Q: A serine flanked by two glycines sits in a loop of this target, PTS galactitol transporter subunit IIB from the Terrabacteria group. What surrounds it, and how does a 92-residue minibinder fit there?

The target sequence: MKKILVACGSGIATSTAVNNKIKNILDSNGYKGEYEINQIKVTEAPRLSPKYDFLISTTQEPAGLECEYVSAVPFLTGVNIQKATDEILELMKK

The starting binder: SESELEERRRREALEEIEEMIDEIEEKLDELAERAGSEELREEIEEFKDFLRVTKKYIKENLVVDQAPEAKRNIKELYETFVRELREREREQ

Computed backbone of the complex, before any changes:
């Protein structure tokens, strides 16, 4: 069971798009039921990160983070989406 | 050489995307001046923050063949954001 933080700005379009894309990637790769997503504000991430496996965020990597970080920008723009997908899947295997 | 041509194409694509993002940011500034609540202004500012991060990410990571898709996706996110914002203003 992997514990994932997702941080997006308050824009509903970016939050919905990222969350749906991540769920689709994980479920399509055999991880359905093997993860939990906690959607947070990025300012909470350093405090919560010790209890989580990685953060996926539309923001720059926050200072003081104690888990792995993945940019969510690829999933919104289409830029480097396969590289970002592979990065997430590698983190799922750890 | 082919490497130099590809780098020029990449720079041109970056300039186009950055210009589009700058134009969107100007429109968002105008929208923020007319926003009817502080909540809406905060949402606009967070979308601008997303655009700033996106501009940096694309500058560092763009593969030129993905530029048309990136432009389309960013424009669609902006249009959806504005549409939802305006619907909320009418309902308030």
């Amino acid at each position: 069971m992997k514990k994932i933080l997702v941080a997006c700005g308050s824009g509903i379009a970016t939050s919905t798009a990222v969350n749906n894309k991540i769920k689709n990637i994980l479920d399509s790769n055999g991880y359905k039921g093997e993860y939990e997503i906690n959607q947070i504000k990025v300012t909470e991430a350093p405090r919560l990160s010790p209890k989580y496996d990685f953060l996926i965020s539309t923001t720059q990597e926050p200072a003081g983070l104690e888990c792995e970080y993945v940019s969510a920008v690829p999933f919104l723009t289409g830029v480097n989406i396969q590289k970002a997908t592979d990065e997430i899947l590698e983190l799922m295997k750890k | 050489s082919e490497s130099e041509l590809e780098e020029r194409r990449r720079r041109e694509a970056l300039e186009e995307i950055e210009e589009m993002i700058d134009e969107i940011e100007e429109k968002l500034d105008e929208l923020a001046e007319r926003a009817g609540s502080e909540e809406l202004r905060e949402e606009i500012e967070e979308f601008k923050d997303f655009l700033r991060v996106t501009k940096k990410y694309i500058k560092e990571n763009l593969v030129v063949d993905q530029a048309p898709e990136a432009k389309r996706n960013i424009k669609e996110l902006y249009e959806t954001f504005v549409r939802e914002l305006r619907e909320r203003e009418r309902e308030q």

A: All structures and outcomes here are computed, not measured. That serine, the target's Ser10, leads into a helix beginning at Ile12. The binder's second and third helices initially rest against the target's Thr58, Thr59 and a largely nonpolar patch from Val73 to Val79.

Q: What does the first trial, V53L in the binder's second helix, do?

A: It is predicted to improve binding and becomes the incumbent, the best design so far. Valine meets the target's Thr59, while the longer leucine also reaches Gln60, probably filling the space better. Binder Thr80 and Glu84 gain contact with the target's Ala13 and Ile12.

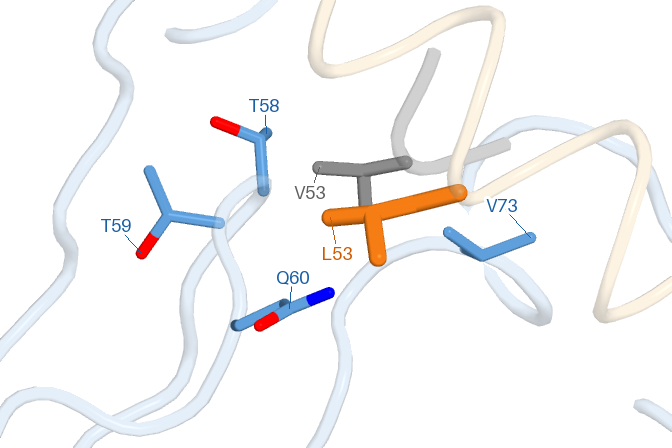
V53L beside the target's Thr59 and Gln60, with the old side chain gray, the new one orange and target residues blue. Throughout, dashed lines are the polar contacts of just the one model drawn; the description keeps to bonds found in a majority of the models.

Q: And L53N, E69K and L77Y together?

A: Predicted affinity falls sharply. Binder Asn53 hydrogen-bonds to the target's Thr58 backbone but offers less nonpolar surface than leucine. In the third helix, Lys69 meets the target's Gly78, and Tyr77 trades the target's Thr14 for Ala17. No single mutation can be blamed.

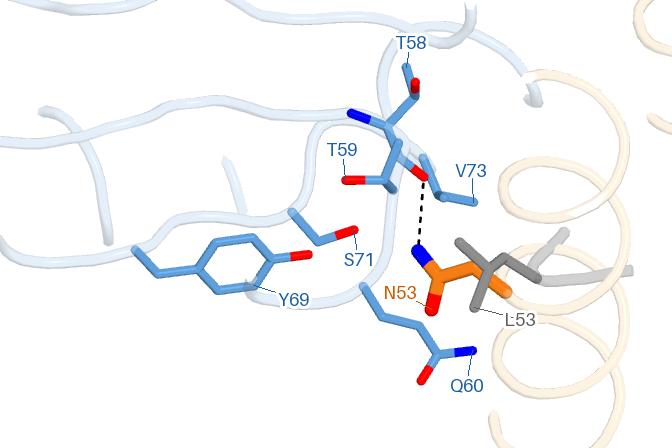
L53N near the target's Thr58, Thr59 and Gln60.

Q: What about L53K with E84G?

A: The variant is a far poorer predicted binder, with no reliable placement on the target. Lysine puts a charge where leucine meets the target's Thr59 and Gln60. Glycine removes the side chain that hydrogen-bonds to the target's Ala13 backbone, and may loosen the helix.

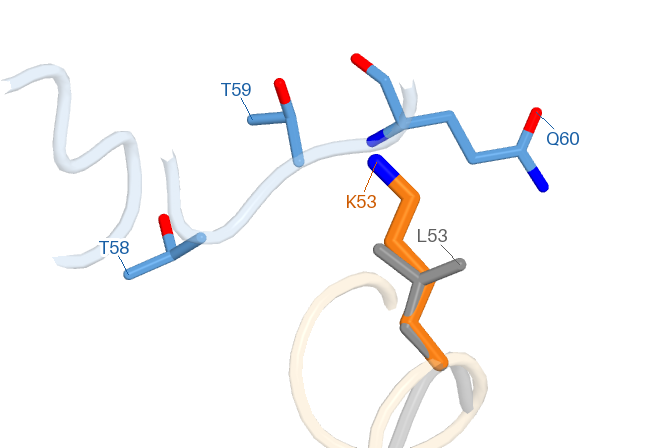
L53K laid onto the earlier design's pose, by the target's Thr58, Thr59 and Gln60.

Q: How do E46H and I74T fare?

A: They underperform badly in silico. Binder Glu46 lies against the target's Gly9, whereas histidine only grazes Ser10. Either residue at binder position 74 just brushes the target's Thr77. The binder shifts, and its Leu53 leaves the target's Thr59 and Gln60.

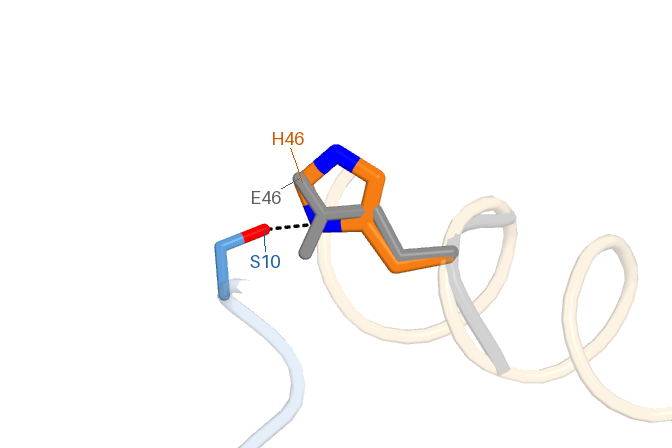
E46H near the target's Ser10, with the old binder laid onto the new pose.

Q: What does F50L do alone?

A: It is predicted to weaken binding greatly. Binder Phe50 spans the target's Thr58, Val73 and Leu76, but leucine keeps only Leu76. With these neighbors, the smaller side chain seems to leave the interface underfilled.

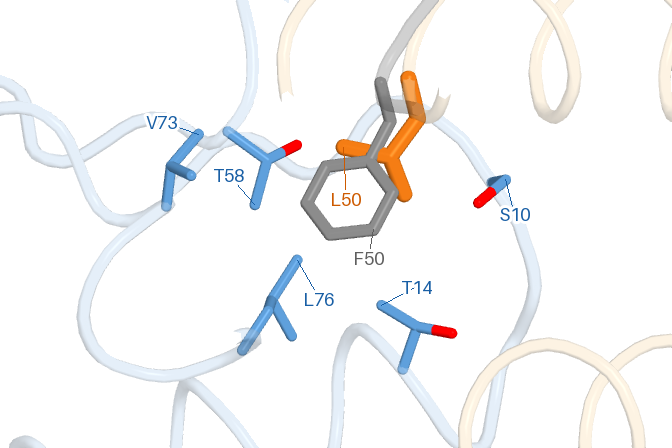
F50L among the target's Thr58, Val73 and Leu76.

Q: And Y57H, further along that helix?

A: Predicted affinity falls. Binder Tyr57 covers the target's Val73, Pro74, Val79 and Asn80. Histidine loses Asn80, and its more polar ring probably suits the remaining hydrophobic surface less well.

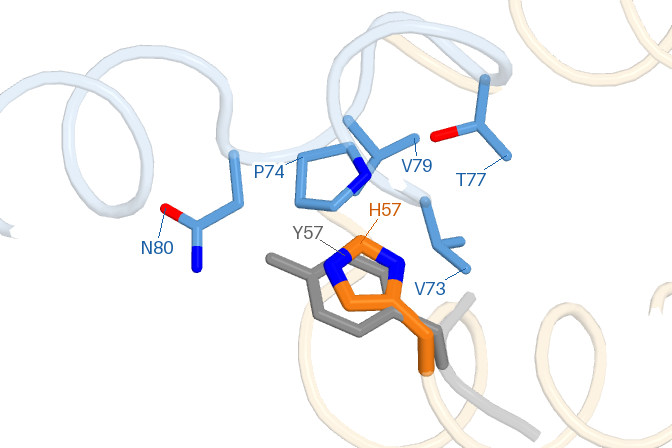
Y57H by the target's Val73, Pro74, Val79 and Asn80.

Q: What happens with F50L, Y57F and F81E combined?

A: This variant outperforms the incumbent in silico and replaces it. Binder Phe81 merely rests against the target's Ser10, whereas Glu81 hydrogen-bonds to the backbone of Gly11, Ala13 and Thr14. A carboxylate suits the start of a helix, where backbone NH groups lack partners.

Binder Phe57 keeps tyrosine's contacts, Leu50 now reaches the target's Thr58 as well as Leu76, and Glu46 gains a hydrogen bond to the target's Ser10. The credit cannot be divided, but a mutation that is costly alone can belong to a favorable combination.

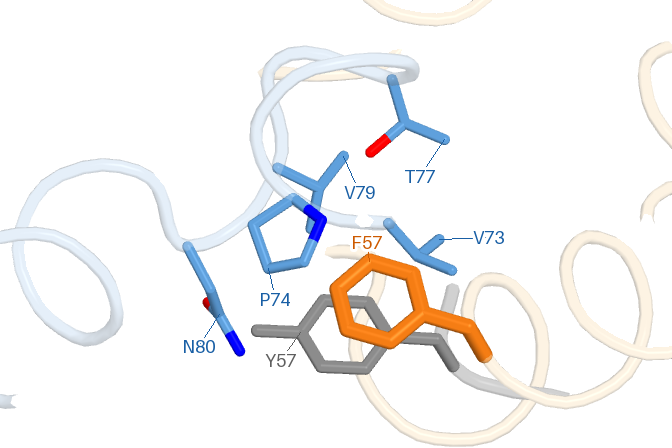
Y57F by the target's Val73, Pro74, Val79 and Asn80.

Q: What follows from E46V and I58V?

A: They are predicted to impair binding. Binder Glu46 hydrogen-bonds to the target's Ser10 and forms a salt bridge with Lys41. Valine touches Gly9 and Ser10 but can make neither interaction. Shortening binder Ile58 also draws it back from the target's Thr77, so either loss may matter.

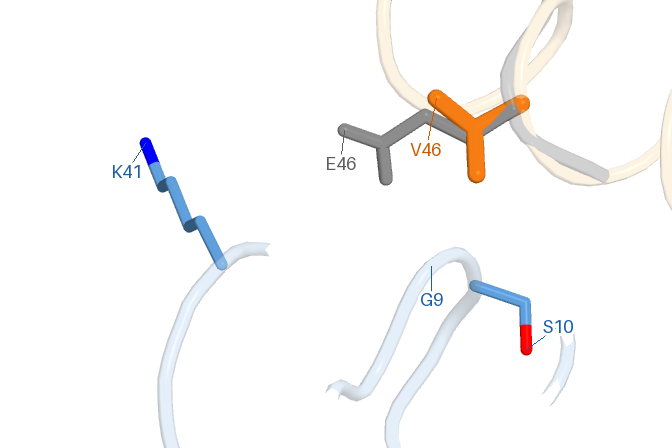
E46V near the target's Gly9, Ser10 and Lys41.

Q: And Q66R with N73D, in the third helix?

A: The pair gives a poorer predicted binder. Binder Gln66 touches the target's Val79, while arginine finds no lasting partner. Binder Asn73 hydrogen-bonds to the target's Thr77 backbone, and aspartate loses that bond, perhaps because it has no amide to donate a hydrogen.

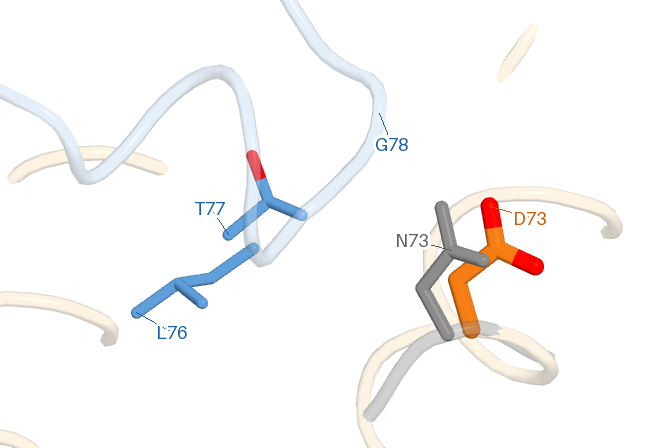
N73D beside the target's Leu76, Thr77 and Gly78.

Q: How about Y78F and E81Q?

A: They underperform in silico. Binder Tyr78 meets the target's Thr14 and Leu76, but phenylalanine only skims Leu76. Binder Gln81 bonds to the target's backbone at Ser10 and Ala13, losing the bonds to Gly11 and Thr14. A neutral amide may suit that helix start less well, though the mutations are not separated.

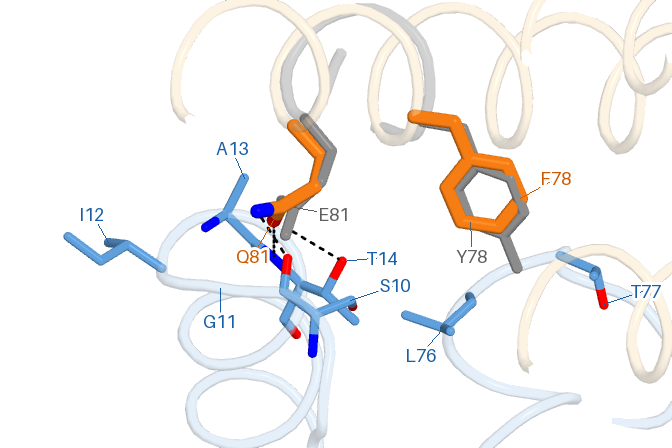
E81Q and Y78F near the target's Ser10 to Thr14 and Leu76.

Q: What does F57L change?

A: Predicted affinity stays about level, and the incumbent remains. Leucine keeps the target's Val73 but gives up Pro74, Val79 and Asn80. Small gains elsewhere, including binder Leu53 reaching the target's Gln60, may compensate. Alongside the histidine result, this suggests that hydrophobicity matters more here than a ring.

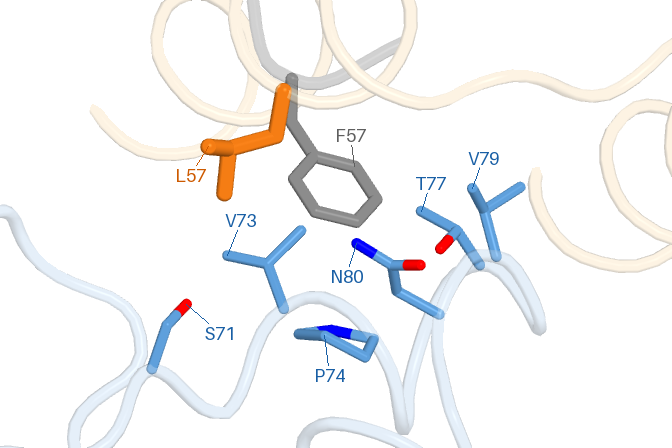
F57L by the target's Val73, Pro74, Val79 and Asn80.

Q: And E43D, L53K and E84D?

A: Together they are predicted to impair binding severely. The shorter aspartates fall out of reach, binder Asp43 from the target's Ser10 and Asp84 from Ile12 and Ala13. Binder Lys53 adds hydrogen bonds to the target's Thr58 and Thr59 backbone, but these may not repay the cost of placing a charge beside Val73.

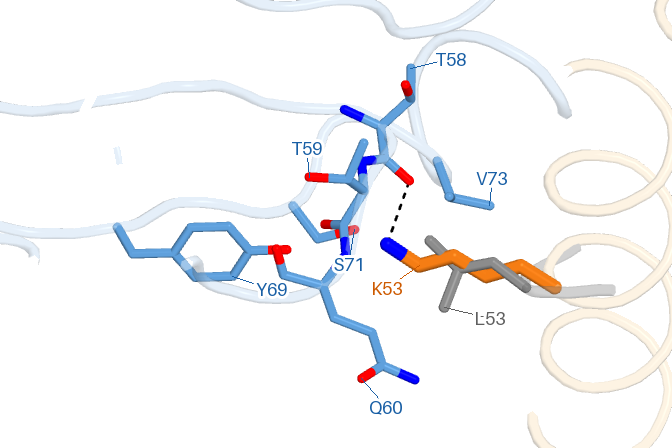
L53K among the target's Thr58, Thr59 and Val73.

Q: What about L62F, in a binder loop, with Q66W?

A: Predicted affinity drops steeply. Binder Phe62 loses leucine's faint contact with the target's Val79, while Trp66 meets both Val79 and Asn80. Further away, binder Glu46 loses a bond to the target's Ser10, and Leu50 leaves the target's Thr58. The local contacts do not explain so large a fall.

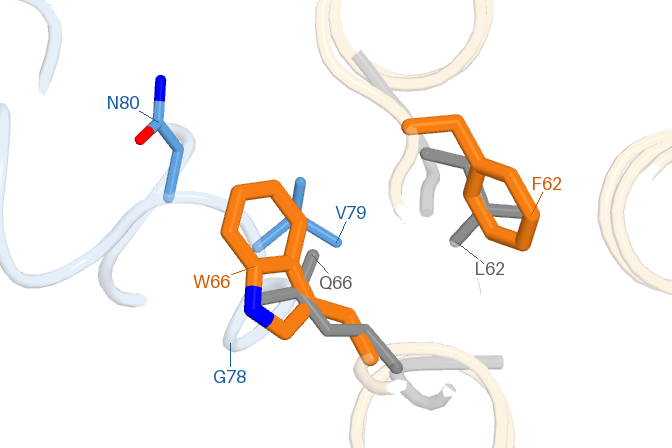
Q66W and L62F near the target's Gly78, Val79 and Asn80.

Q: And Q66W with L53E and N61I?

A: That is a much poorer predicted binder. Binder Glu53 trades the target's Val73 for Gln60 and brings a charge to a nonpolar position. Binder Ile61 touches the target's Val79 and Asn80 but cannot keep asparagine's hydrogen bond to Asn80. Trp66 meets the target's Val79, as glutamine does.

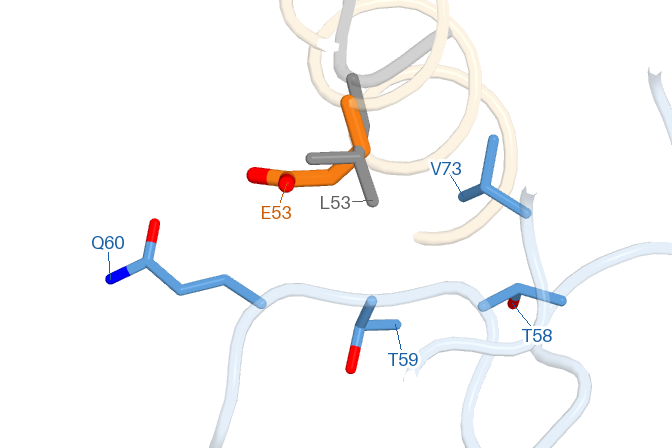
L53E near the target's Thr59, Gln60 and Val73.

Q: How do E46M, L50V and E84I turn out?

A: They are predicted to weaken binding substantially. Binder Met46 touches the target's Gly9 but forfeits the polar links to Ser10 and Lys41. Binder Val50 loses the target's Leu76 and meets Gly9 instead, while Ile84 only grazes the target's Ala13. The first two changes look the likelier causes.

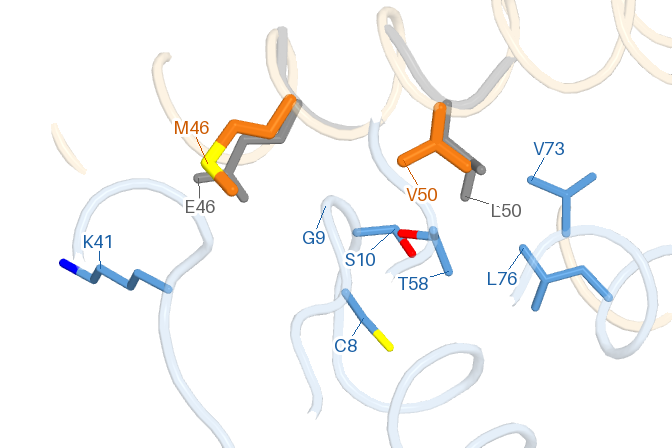
L50V and E46M near the target's Gly9, Ser10, Lys41, Thr58 and Leu76.

Q: What comes of N73Q and E81D?

A: Predicted binding is essentially unchanged, so the incumbent stays. Binder Gln73 moves the backbone hydrogen bond from the target's Thr77 to Phe75. Binder Asp81 bonds to the target's backbone at Ile12, Ala13 and Thr14. Both mutations keep their functional group, which may explain the tolerance.

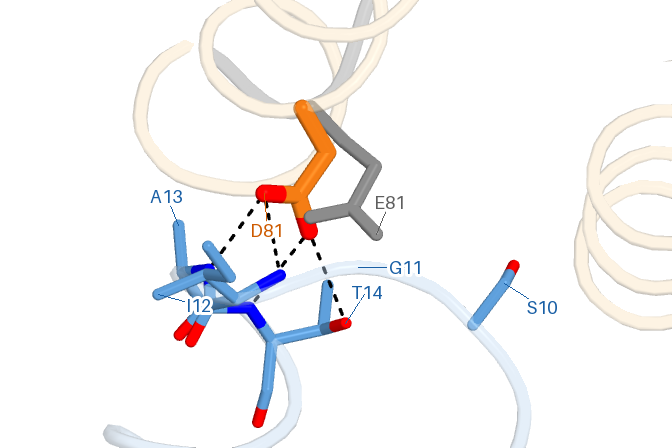
E81D beside the target's Gly11, Ile12, Ala13 and Thr14.

Q: And E69T with E84L?

A: Predicted affinity rises, and both mutations are carried forward. Each replaces a glutamate that scarcely reaches the target. Binder Thr69 settles against the target's Gly78, and Leu84 gives the target's Ile12 a hydrophobic partner. Binder Glu81 also shifts a backbone bond from the target's Gly11 to Ile12. Either mutation could supply the gain.

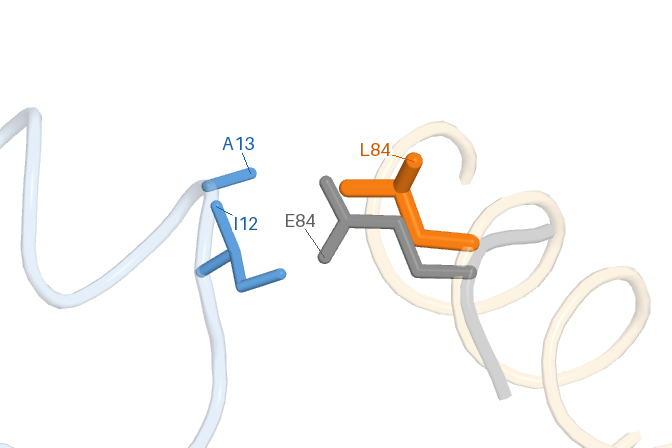
E84L beside the target's Ile12 and Ala13.

Q: What does Q66S do?

A: It performs about the same in silico and is not kept. Serine retains only a trace of glutamine's contact with the target's Val79, suggesting that this contact contributes little.

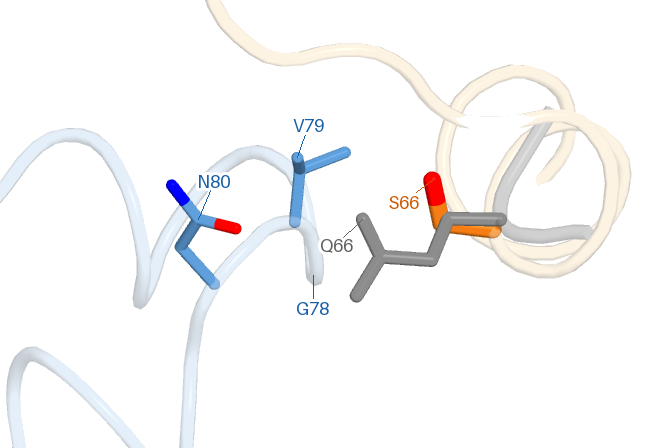
Q66S near the target's Gly78, Val79 and Asn80.

Q: Which design is best overall?

A: The one carrying F50L, V53L, Y57F, E69T, F81E and E84L. It is a far better predicted binder than the start, with a confidently modelled interface.

Its sequence: SESELEERRRREALEEIEEMIDEIEEKLDELAERAGSEELREEIEEFKDLLRLTKKFIKENLVVDQAPTAKRNIKELYETEVRLLREREREQ

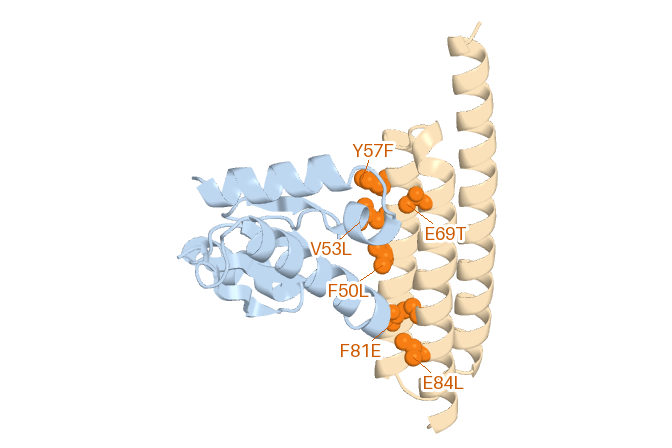
The final complex, with the target pale blue, the binder pale orange and side chains that differ from the start as orange spheres.

Q: What does this target want from a binder?

A: The predictions favor hydrophobic side chains at binder positions 50, 53 and 57, covering the target's Thr58, Thr59 and Val73 to Val79. Leucine suits 53, phenylalanine or leucine suits 57, and the choice at 50 depends on the other residues. Binder Leu77 and Tyr78 add cover over the target's Thr14 and Leu76.

They also favor carboxylates around the target's serine loop: Glu46 for Ser10, and glutamate or aspartate at 81 for the backbone where the helix begins. At the edges, the better designs have binder amides at 61 and 73 bonding to the target, and the best adds Thr69 and Leu84.

The things to avoid, mostly judged from combined mutations, are polar or charged residues at binder position 53, histidine at 57, loss of either carboxylate, and arginine or tryptophan at 66.